# A helical minibinder against CheW

The starting design was a helical minibinder of 65 residues, modelled against the purine-binding chemotaxis protein CheW from a Bacillota bacterium. Its third helix lay along the target's strands, while its second helix and the preceding loop met an adjacent patch.

Target sequence: MERLTKNRQVVIFKLGEKEYGIPILSVQEIIRPQSPTKLPNSPGFIRGIISLRGKVIPIIDLAQRFGIMASSATYERRYIVIEVRGNTVGIIVDSVSEVLAVVDDNIKPPVENLGFFDTRYISGILTRDEGLVILIDIEKIFLEDELLALQEAGTETQEP

Starting binder: SETLEEKLYRKAYEKMKENGRVSVKELFDEVLDELEDEIEEEEVDRVIVLLGKFWLKIYQEMLDQ

The two are predicted to dock like this:
């Protein structure tokens, strides 16, 4: 339905001590972690692949991509399975907190301008009573060659 | 007797338990289609917000089992 394209909800998750949000409509499912199978010659951002009901899903270490110290594996750790430019991938998160409806008035531009942190991944900063949530632009967290590698990983192992 | 919110939660729960793997978009489409005659046009945005919250809540409950 066309009204679904106006959905401004985000799934809130943690990487380390900070909260991040991604659009709920990009989320396919949330699963418990499975040990990924490492791929030879894969880009460093790919932790490996898993089989999810016969479909091969690359698992992305988002904390490593952002240079964030993630917690050790805990009971709360999850994989969020998302769709990015027609590719299905799983991202590792330390926990999933909630779904939040966002209003444009509460979204501020990124405040980080440091050369060490690439703010291109950040679509905005959501302010709320509990603190700040870093909104992620999932379309921009992968470079073009990284997306090609994701496509190749998924295609090579999507057989029944 | 049953409020809209209670019905939305029940419908979401039924679809997610039946299918096991339901994206939030699939949930929205199916529930909105089923309740088309019961949801006023001005309620649609609120319904979508509620379904998103219920989707995560139900997923978390299923993963904890």
């Amino acid at each position: 339905m066309e009204r679904l394209t106006k959905n401004r909800q985000v799934v809130i998750f943690k990487l380390g001590e900070k909260e991040y949000g991604i659009p709920i409509l990009s989320v396919q499912e949330i699963i418990r972690p499975q040990s990924p199978t490492k791929l030879p010659n894969s880009p460093g951002f790919i932790r490996g692949i898993i089989s999810l009901r016969g479909k091969v899903i690359p698992i992305i270490d988002l904390a490593q991509r952002f240079g964030i110290m993630a917690s050790s594996a805990t009971y709360e750790r999850r994989y969020i399975v998302i769709e990015v430019r027609g590719n299905t991938v799983g991202i590792i998160v330390d926990s999933v907190s909630e779904v939040l409806a966002v209003v444009d008035d509460n979204i501020k531009p990124p405040v980080e301008n440091l050369g060490f942190f690439d703010t291109r991944y950040i679509s905005g900063i959501l302010t709320r009573d509990e603190g700040l949530v870093i909104l992620i632009d999932i379309e921009k967290i992968f470079l073009e060659d990284e997306l090609l590698a994701l496509q190749e990983a998924g295609t090579e192992t999507q057989e029944p | 007797s049953e409020t809209l919110e209670e019905k939305l939660y029940r419908k979401a729960y039924e679809k997610m338990k039946e299918n096991g793997r339901v994206s939030v978009k699939e949930l929205f489409d199916e529930v909105l289609d089923e309740l088309e005659d019961e949801i006023e046009e001005e309620e649609v945005d609120r319904v979508i917000v509620l379904l998103g919250k219920f989707w995560l809540k139900i997923y978390q409950e299923m993963l904890d089992q």

All structures and binding effects described here were computed rather than observed. Each mutant was built on, and compared with, the best design so far, called the incumbent. Substituted residues always belong to the binder, and their contact partners to the target.

## The interface helices

The first mutant was D29I+L32F+G52M. In helix 2, Asp29 had grazed Met1 and Leu4, and Leu32 had grazed Leu4; Gly52, in helix 3, lay close to Gln9, Ile24 and Val99. Here the substitutions sharply lowered predicted binding. No reliable bound arrangement emerged. Methionine may have crowded a spot where glycine allowed close approach, but its effect was not isolated.

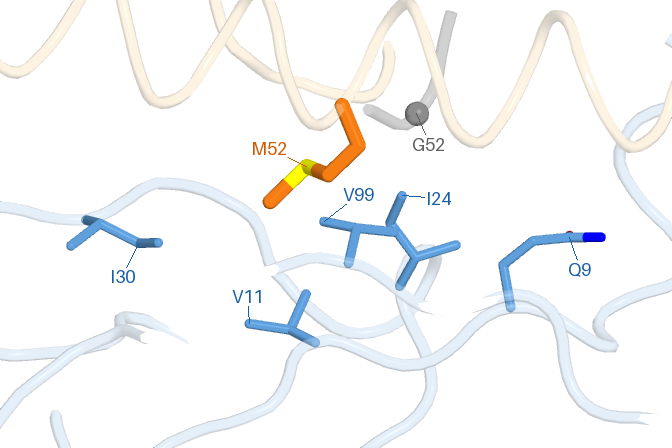
G52M beside target Gln9, Ile24 and Val99, with the old side chain gray, the new one orange and target residues blue. Dashes in these pictures mark polar contacts in a single prediction; the text follows the consensus of the predictions, so the two can differ.

G52L+Y59W+D64K altered helix 3, where Gly52 lightly met the target, Tyr59 rested on Glu29, and Asp64 formed salt bridges with Arg32 and Arg78. Modelling suggested much poorer binding. The complex could not be placed with confidence. Added bulk and a lysine facing two arginines were both plausible causes.

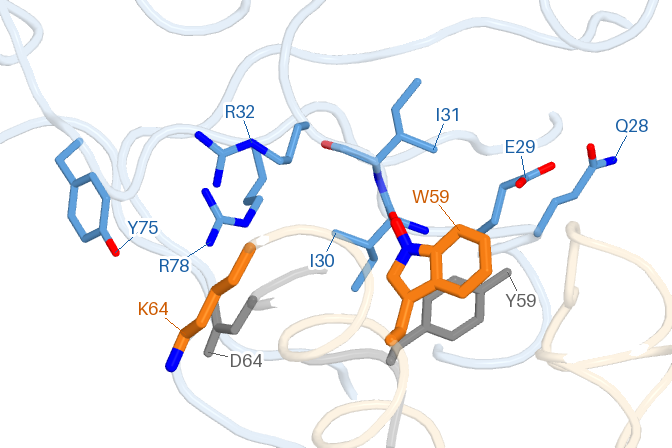
Y59W and D64K near target Glu29, Arg32 and Arg78.

K53R replaced a helix 3 lysine that hydrogen-bonded to the Val99 backbone. Carrying it, the binder was predicted to bind like the incumbent, which stayed. Arginine only brushed Gln9 and Val99, so the hydrogen bond seemed dispensable.

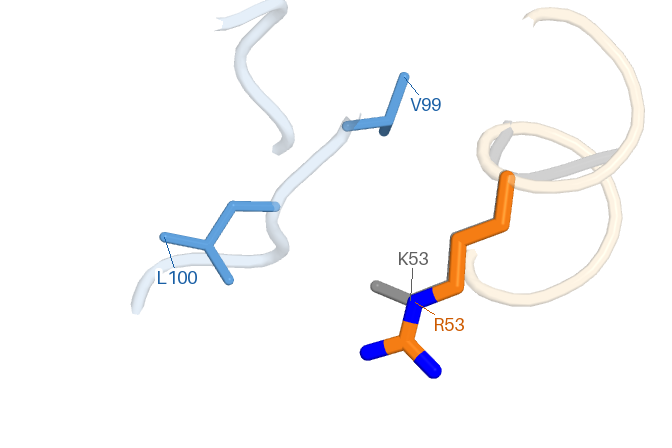
K53R beside target Val99 and Leu100.

## The patch near the target's N-terminus

I48L changed a helix 3 isoleucine lying against Arg3, Leu4 and Asn7. With this substitution, affinity was expected to rise greatly, and the mutant became the incumbent. Leucine packed against Leu4 and made a backbone hydrogen bond to Gln9, replacing one from binder Val49. Binder Val24 gained packing and a backbone hydrogen bond with Val27, and binder Phe28 reached Ile24, although contacts with Arg3 and Arg78 lapsed. Moving the side-chain branch away from the backbone probably let both helices settle more closely.

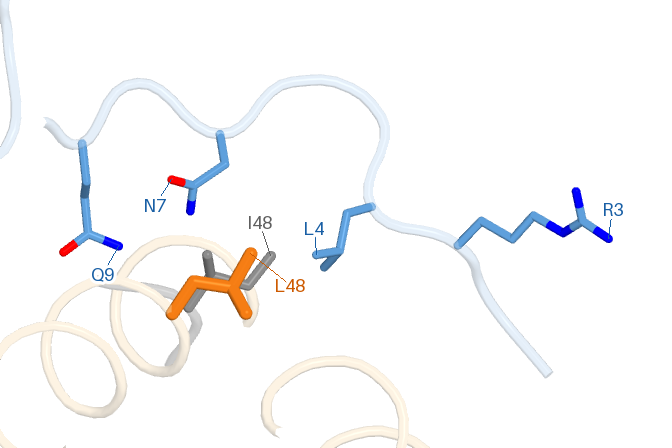
I48L among target Arg3, Leu4, Asn7 and Gln9.

E36Q+L48Y+Y59F changed Glu36, a helix 2 residue without a lasting contact, along with Leu48, against Leu4 and Gln9, and Tyr59, now on Glu29 and Ile30. Given these substitutions, the mutant was expected to fall far short of the incumbent. Tyr48 kept leucine's contacts, but Phe59 missed Ile30, and helix 2 lost its recent gains at Val27 and Ile24. A ring at 48 may have wedged that helix away, though the blame could not be assigned.

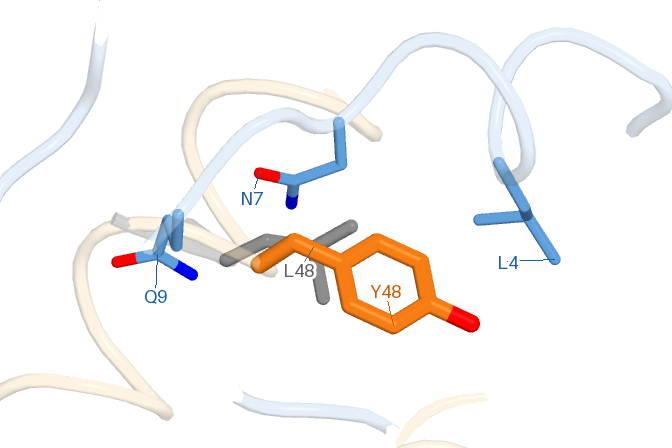
L48Y beside target Leu4, Asn7 and Gln9.

## The flanks of the binding face

D64P replaced the aspartate at the end of helix 3, then paired with Arg32. Here predicted binding dropped steeply. Proline scarcely reached Arg32, and the same helix 2 contacts disappeared despite new packing along helix 3. Losing the charge and distorting the last helical turn could both have contributed.

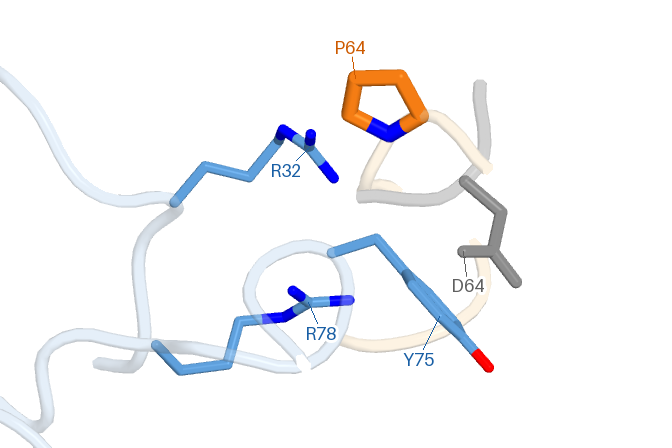
D64P near target Arg32, Tyr75 and Arg78.

V24P changed the start of helix 2, where valine touched Ile24 and Val27 and hydrogen-bonded to the latter's backbone. Modelling suggested better binding, and this mutant took over as incumbent. Proline kept only the Ile24 contact; binder Asp64 regained Arg78, while binder Trp55 lost Val11, Ile24 and Val99. The contacts did not explain the gain. Proline suits a helix's first turn and may have stiffened it while remaining nonpolar.

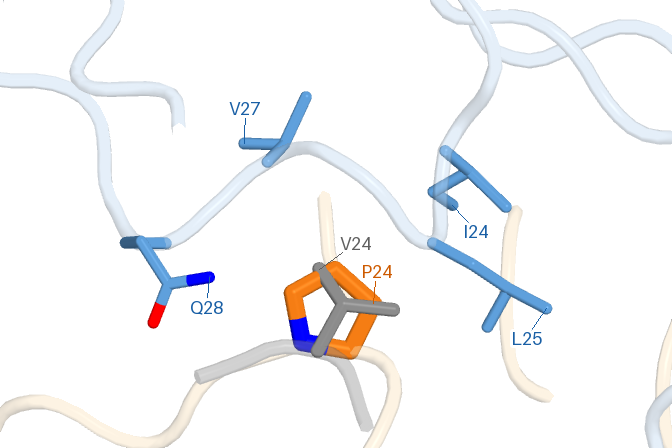
V24P beside target Ile24, Leu25, Val27 and Gln28.

D29E lengthened Asp29, which now held Arg3 through a salt bridge and a backbone hydrogen bond. The binder carrying it was predicted to match the incumbent, and the change was not kept. Glutamate leaned on Leu4 instead, apparently an even exchange.

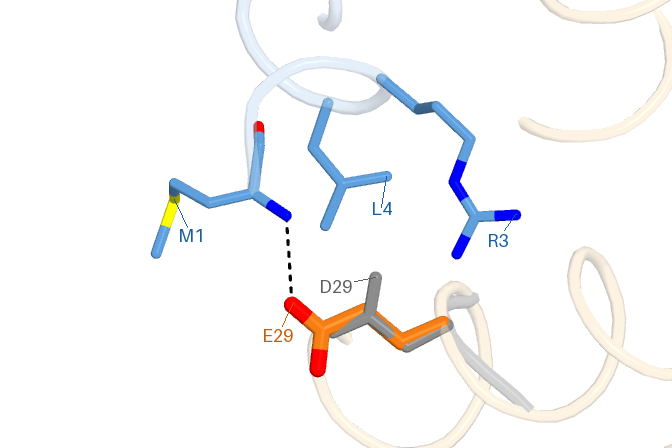
D29E near target Met1, Arg3 and Leu4.

P24D put an acid in place of the proline resting on Ile24. With aspartate there, affinity was expected to fall sharply. No dependable complex was obtained. Valine and proline had both offered a nonpolar surface, so pressing a charge against the target's isoleucine was the likely cost.

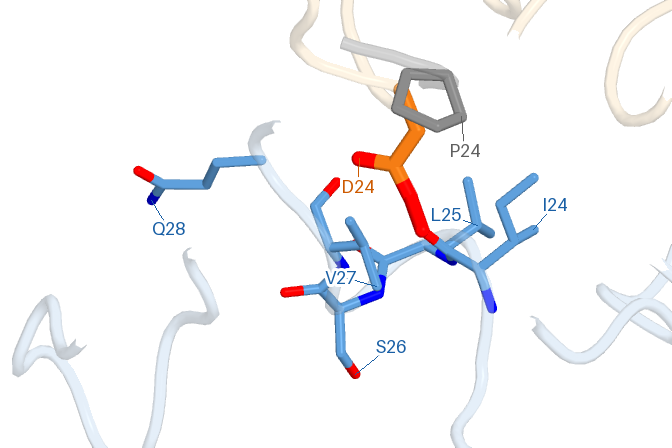
P24D beside target residues Ile24 through Gln28.

## The contacts along the target's strands

R21S+K53P+Y59T changed three contacts. Arg21, in the loop, paired with Glu29 but also lay against the like-charged Arg53; Lys53 bonded to the Val99 backbone; Tyr59 covered Glu29 and Ile30. Given these substitutions, the mutant was expected to surpass the incumbent, and all three were carried forward. Ser21 hydrogen-bonded to Glu29, Pro53 packed against Val99, and Thr59 kept Ile30. Relief of charge repulsion may have helped, but no single substitution could be credited.

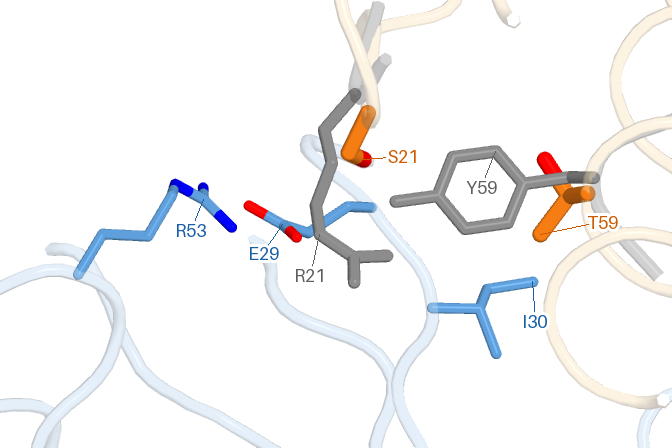
R21S and Y59T near target Glu29, Ile30 and Arg53.

L56V shortened a helix 3 leucine spanning Val96, Glu98 and Val99. Here the substitution lowered predicted binding. Valine retained only Val99, and a new contact between binder Trp55 and Glu29 did not compensate. The shorter side chain probably left the strand poorly covered.

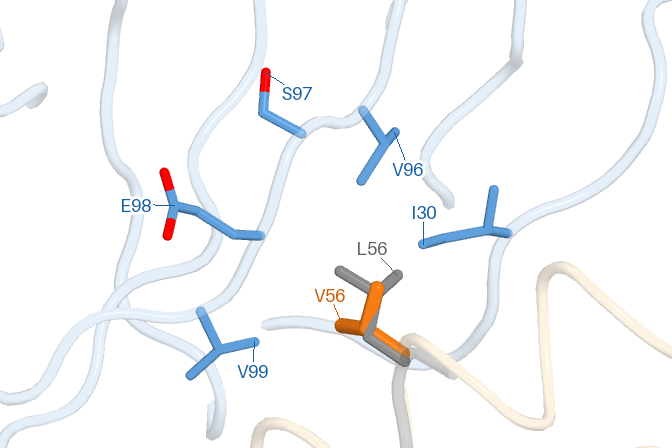
L56V facing target Ile30 and Val96 through Val99.

L63E replaced a leucine late in helix 3 that packed against Ile30 and Ile31 and made a backbone hydrogen bond to Arg32. Modelling suggested unchanged binding, so the incumbent remained. Glutamate took over the Arg78 salt bridge from binder Asp64, while binder Thr59 lost Ile30 and binder Gln60 lost Val96. The new pairing may have offset the lost packing.

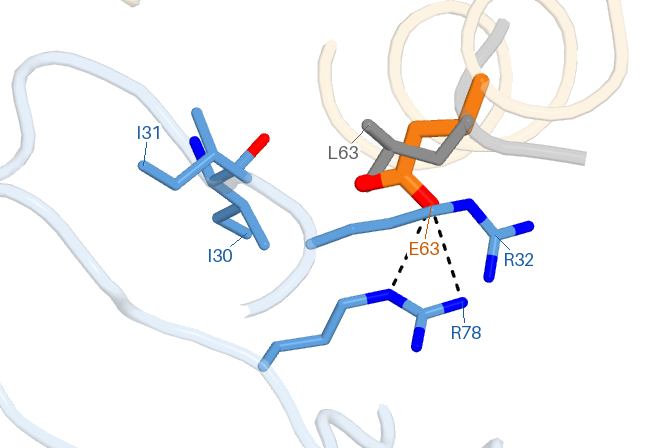
L63E among target Ile30, Ile31, Arg32 and Arg78.

S23Y+E41W+L56F placed aromatic rings at Ser23, a loop residue against Gln28; at Glu41, in helix 3 and by now without a steady partner; and at Leu56, on Val96, Glu98 and Val99. Carrying them, the binder was predicted to bind worse than the incumbent. Tyr23 hydrogen-bonded to Gln28, Trp41 found no partner, and Phe56 spread to Ile30 and Ser97. However, binder Pro53, Gln60 and Asp64 each lost a contact, so the larger ring at 56 may have displaced the helix, although it was not tested alone.

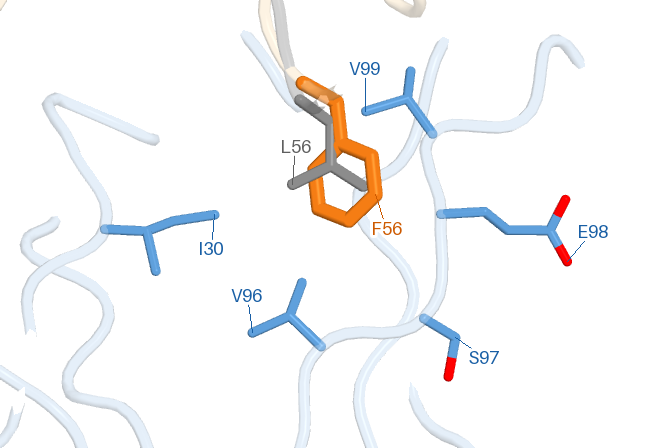
L56F facing target Ile30 and Val96 through Val99.

## The rim and its inner neighbours

Q65A trimmed the C-terminal glutamine, which had no persistent contact. With alanine there, affinity was expected to hold steady, and the incumbent stood. Alanine just grazed Arg32, and binder Leu48 slipped from Leu4. The terminal side chain seemed to contribute little.

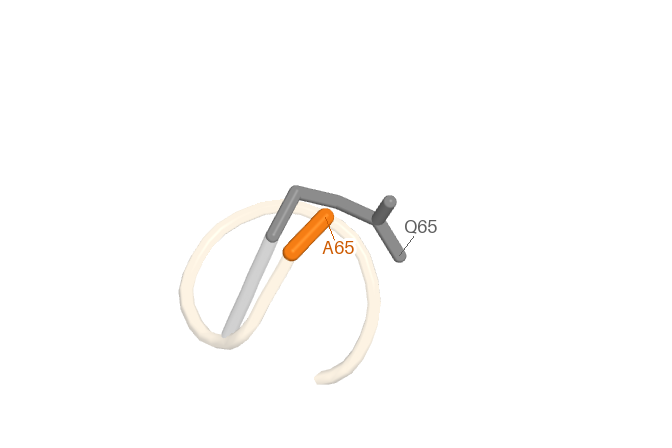
Q65A, with no target residue close enough to be drawn.

S21H+G52Q+Q65F enlarged Ser21, hydrogen-bonded to Glu29; Gly52, close to Gln9, Ile24 and Val99; and the unengaged Gln65. Given these substitutions, the mutant was expected to bind far less well than the incumbent. His21 switched to Arg53, Phe65 brushed Arg32, and Gln52 hydrogen-bonded to Gln9 and pressed on Ile24 and Leu25. Binder Leu48 lost both its partners, and binder Phe28 lost Ile24. This suggested that a side chain at 52 propped the surfaces apart, consistent with the methionine and leucine mutants, though all carried other changes.

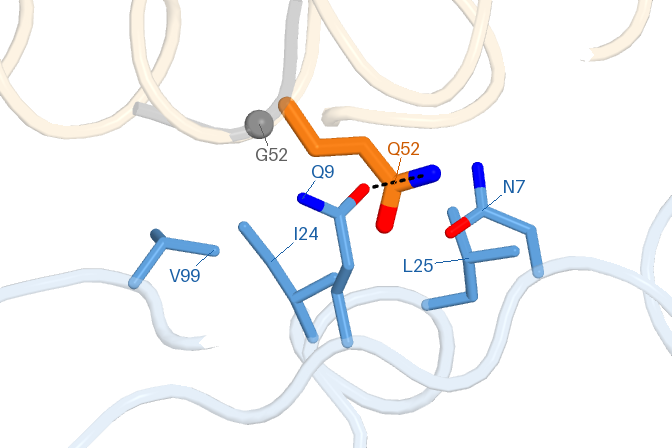
G52Q among target Asn7, Gln9, Ile24, Leu25 and Val99.

V49T+T59G+L63A altered Val49 on Ala101, Thr59 on Ile30, and Leu63 on Ile30, Ile31 and Arg32, all in helix 3. Here predicted binding held steady, and the substitutions were set aside. Gly59 made no lasting contact and Ala63 only faint ones, but Thr49 and binder Asp45 hydrogen-bonded to Asn7. These polar gains may have balanced the thinner packing.

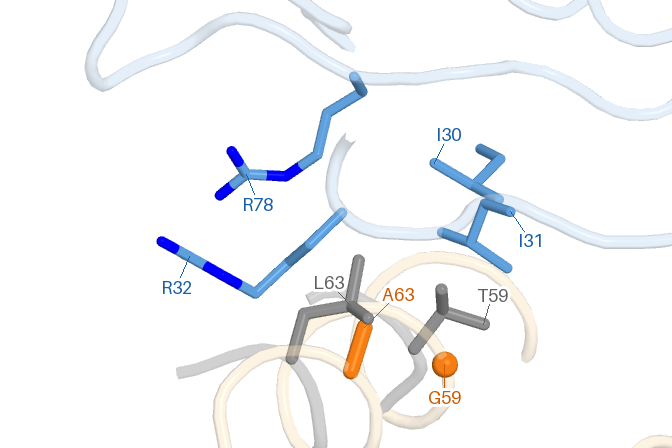
T59G and L63A near target Ile30, Ile31, Arg32 and Arg78.

Q60D replaced a helix 3 glutamine hydrogen-bonded to the Val96 backbone. Modelling suggested no real change in binding, leaving the incumbent in place. The shorter aspartate found no steady partner, implying that the bond was worth little.

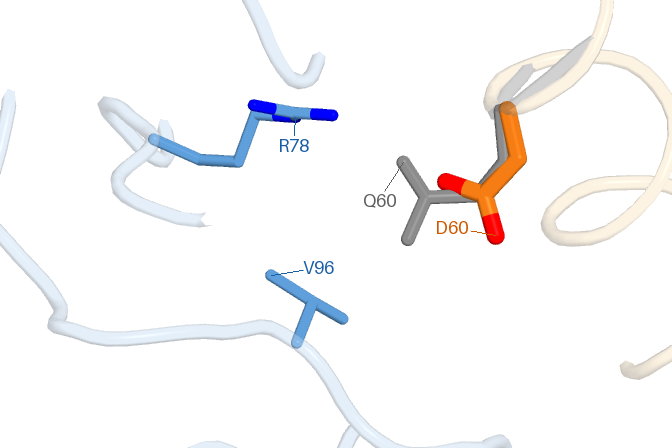
Q60D near target Arg78 and Val96.

Q60I put a nonpolar side chain in place of the same glutamine beside Val96. Carrying it, the binder was predicted to bind like the incumbent, which was retained. Isoleucine also stayed clear of the target; water may satisfy that backbone about as well as glutamine did.

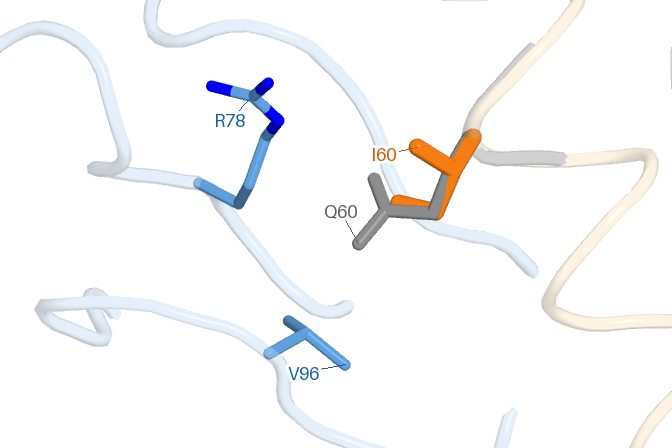
Q60I near target Arg78 and Val96.

D29I changed Asp29, which in this incumbent only skimmed Met1. With isoleucine there, affinity was expected to remain level, and it was not adopted. It packed against Met1 and Leu4, perhaps too flexible a segment to reward the contact. This tolerance pointed toward L32F or G52M as the trouble in the first mutant, although the background differed.

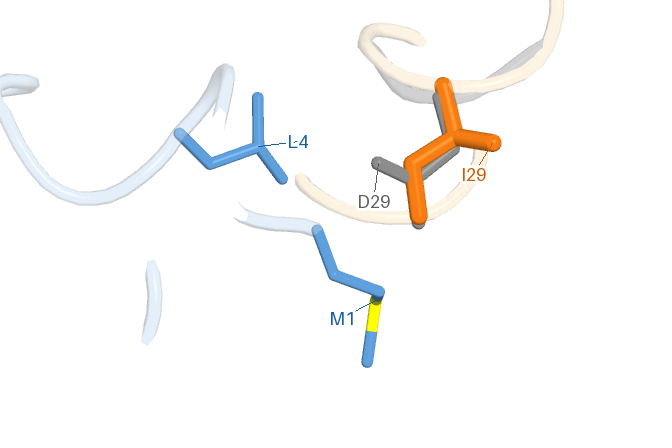
D29I beside target Met1 and Leu4.

## What CheW wants from a binder

The best design carried R21S+V24P+I48L+K53P+Y59T. It had a confidently modelled interface and was predicted to bind far better than the start.

Final binder: SETLEEKLYRKAYEKMKENGSVSPKELFDEVLDELEDEIEEEEVDRVLVLLGPFWLKITQEMLDQ

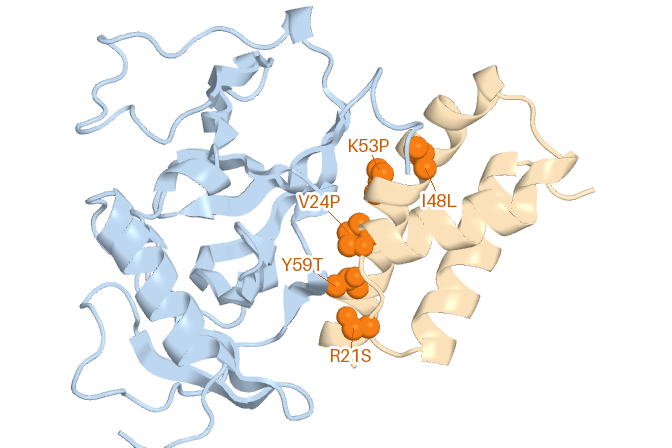
The whole final complex, with the target pale blue, the binder pale orange and side chains that differ from the start as orange spheres.

The predictions favored a closely fitted, mostly nonpolar face. Its best-supported features were leucine at binder position 48, against target Leu4 and Gln9; proline at 24, against target Ile24; and leucine at 56, across target Val96, Glu98 and Val99. Binder Phe28 and Trp55 supplied aromatic packing but were never varied. Serine at 21, proline at 53 and threonine at 59 were favored as a set, and aspartate at 64 suited the target's Arg32 and Arg78. Binder positions 29, 60, 63 and 65 tolerated some change without predicted gain.

The predictions disfavored an acid at binder position 24, valine at 56 and proline at 64. On less direct evidence, they also favored keeping glycine at 52 and avoiding rings at 48 and 56, where extra bulk coincided with lost contacts elsewhere along the interface.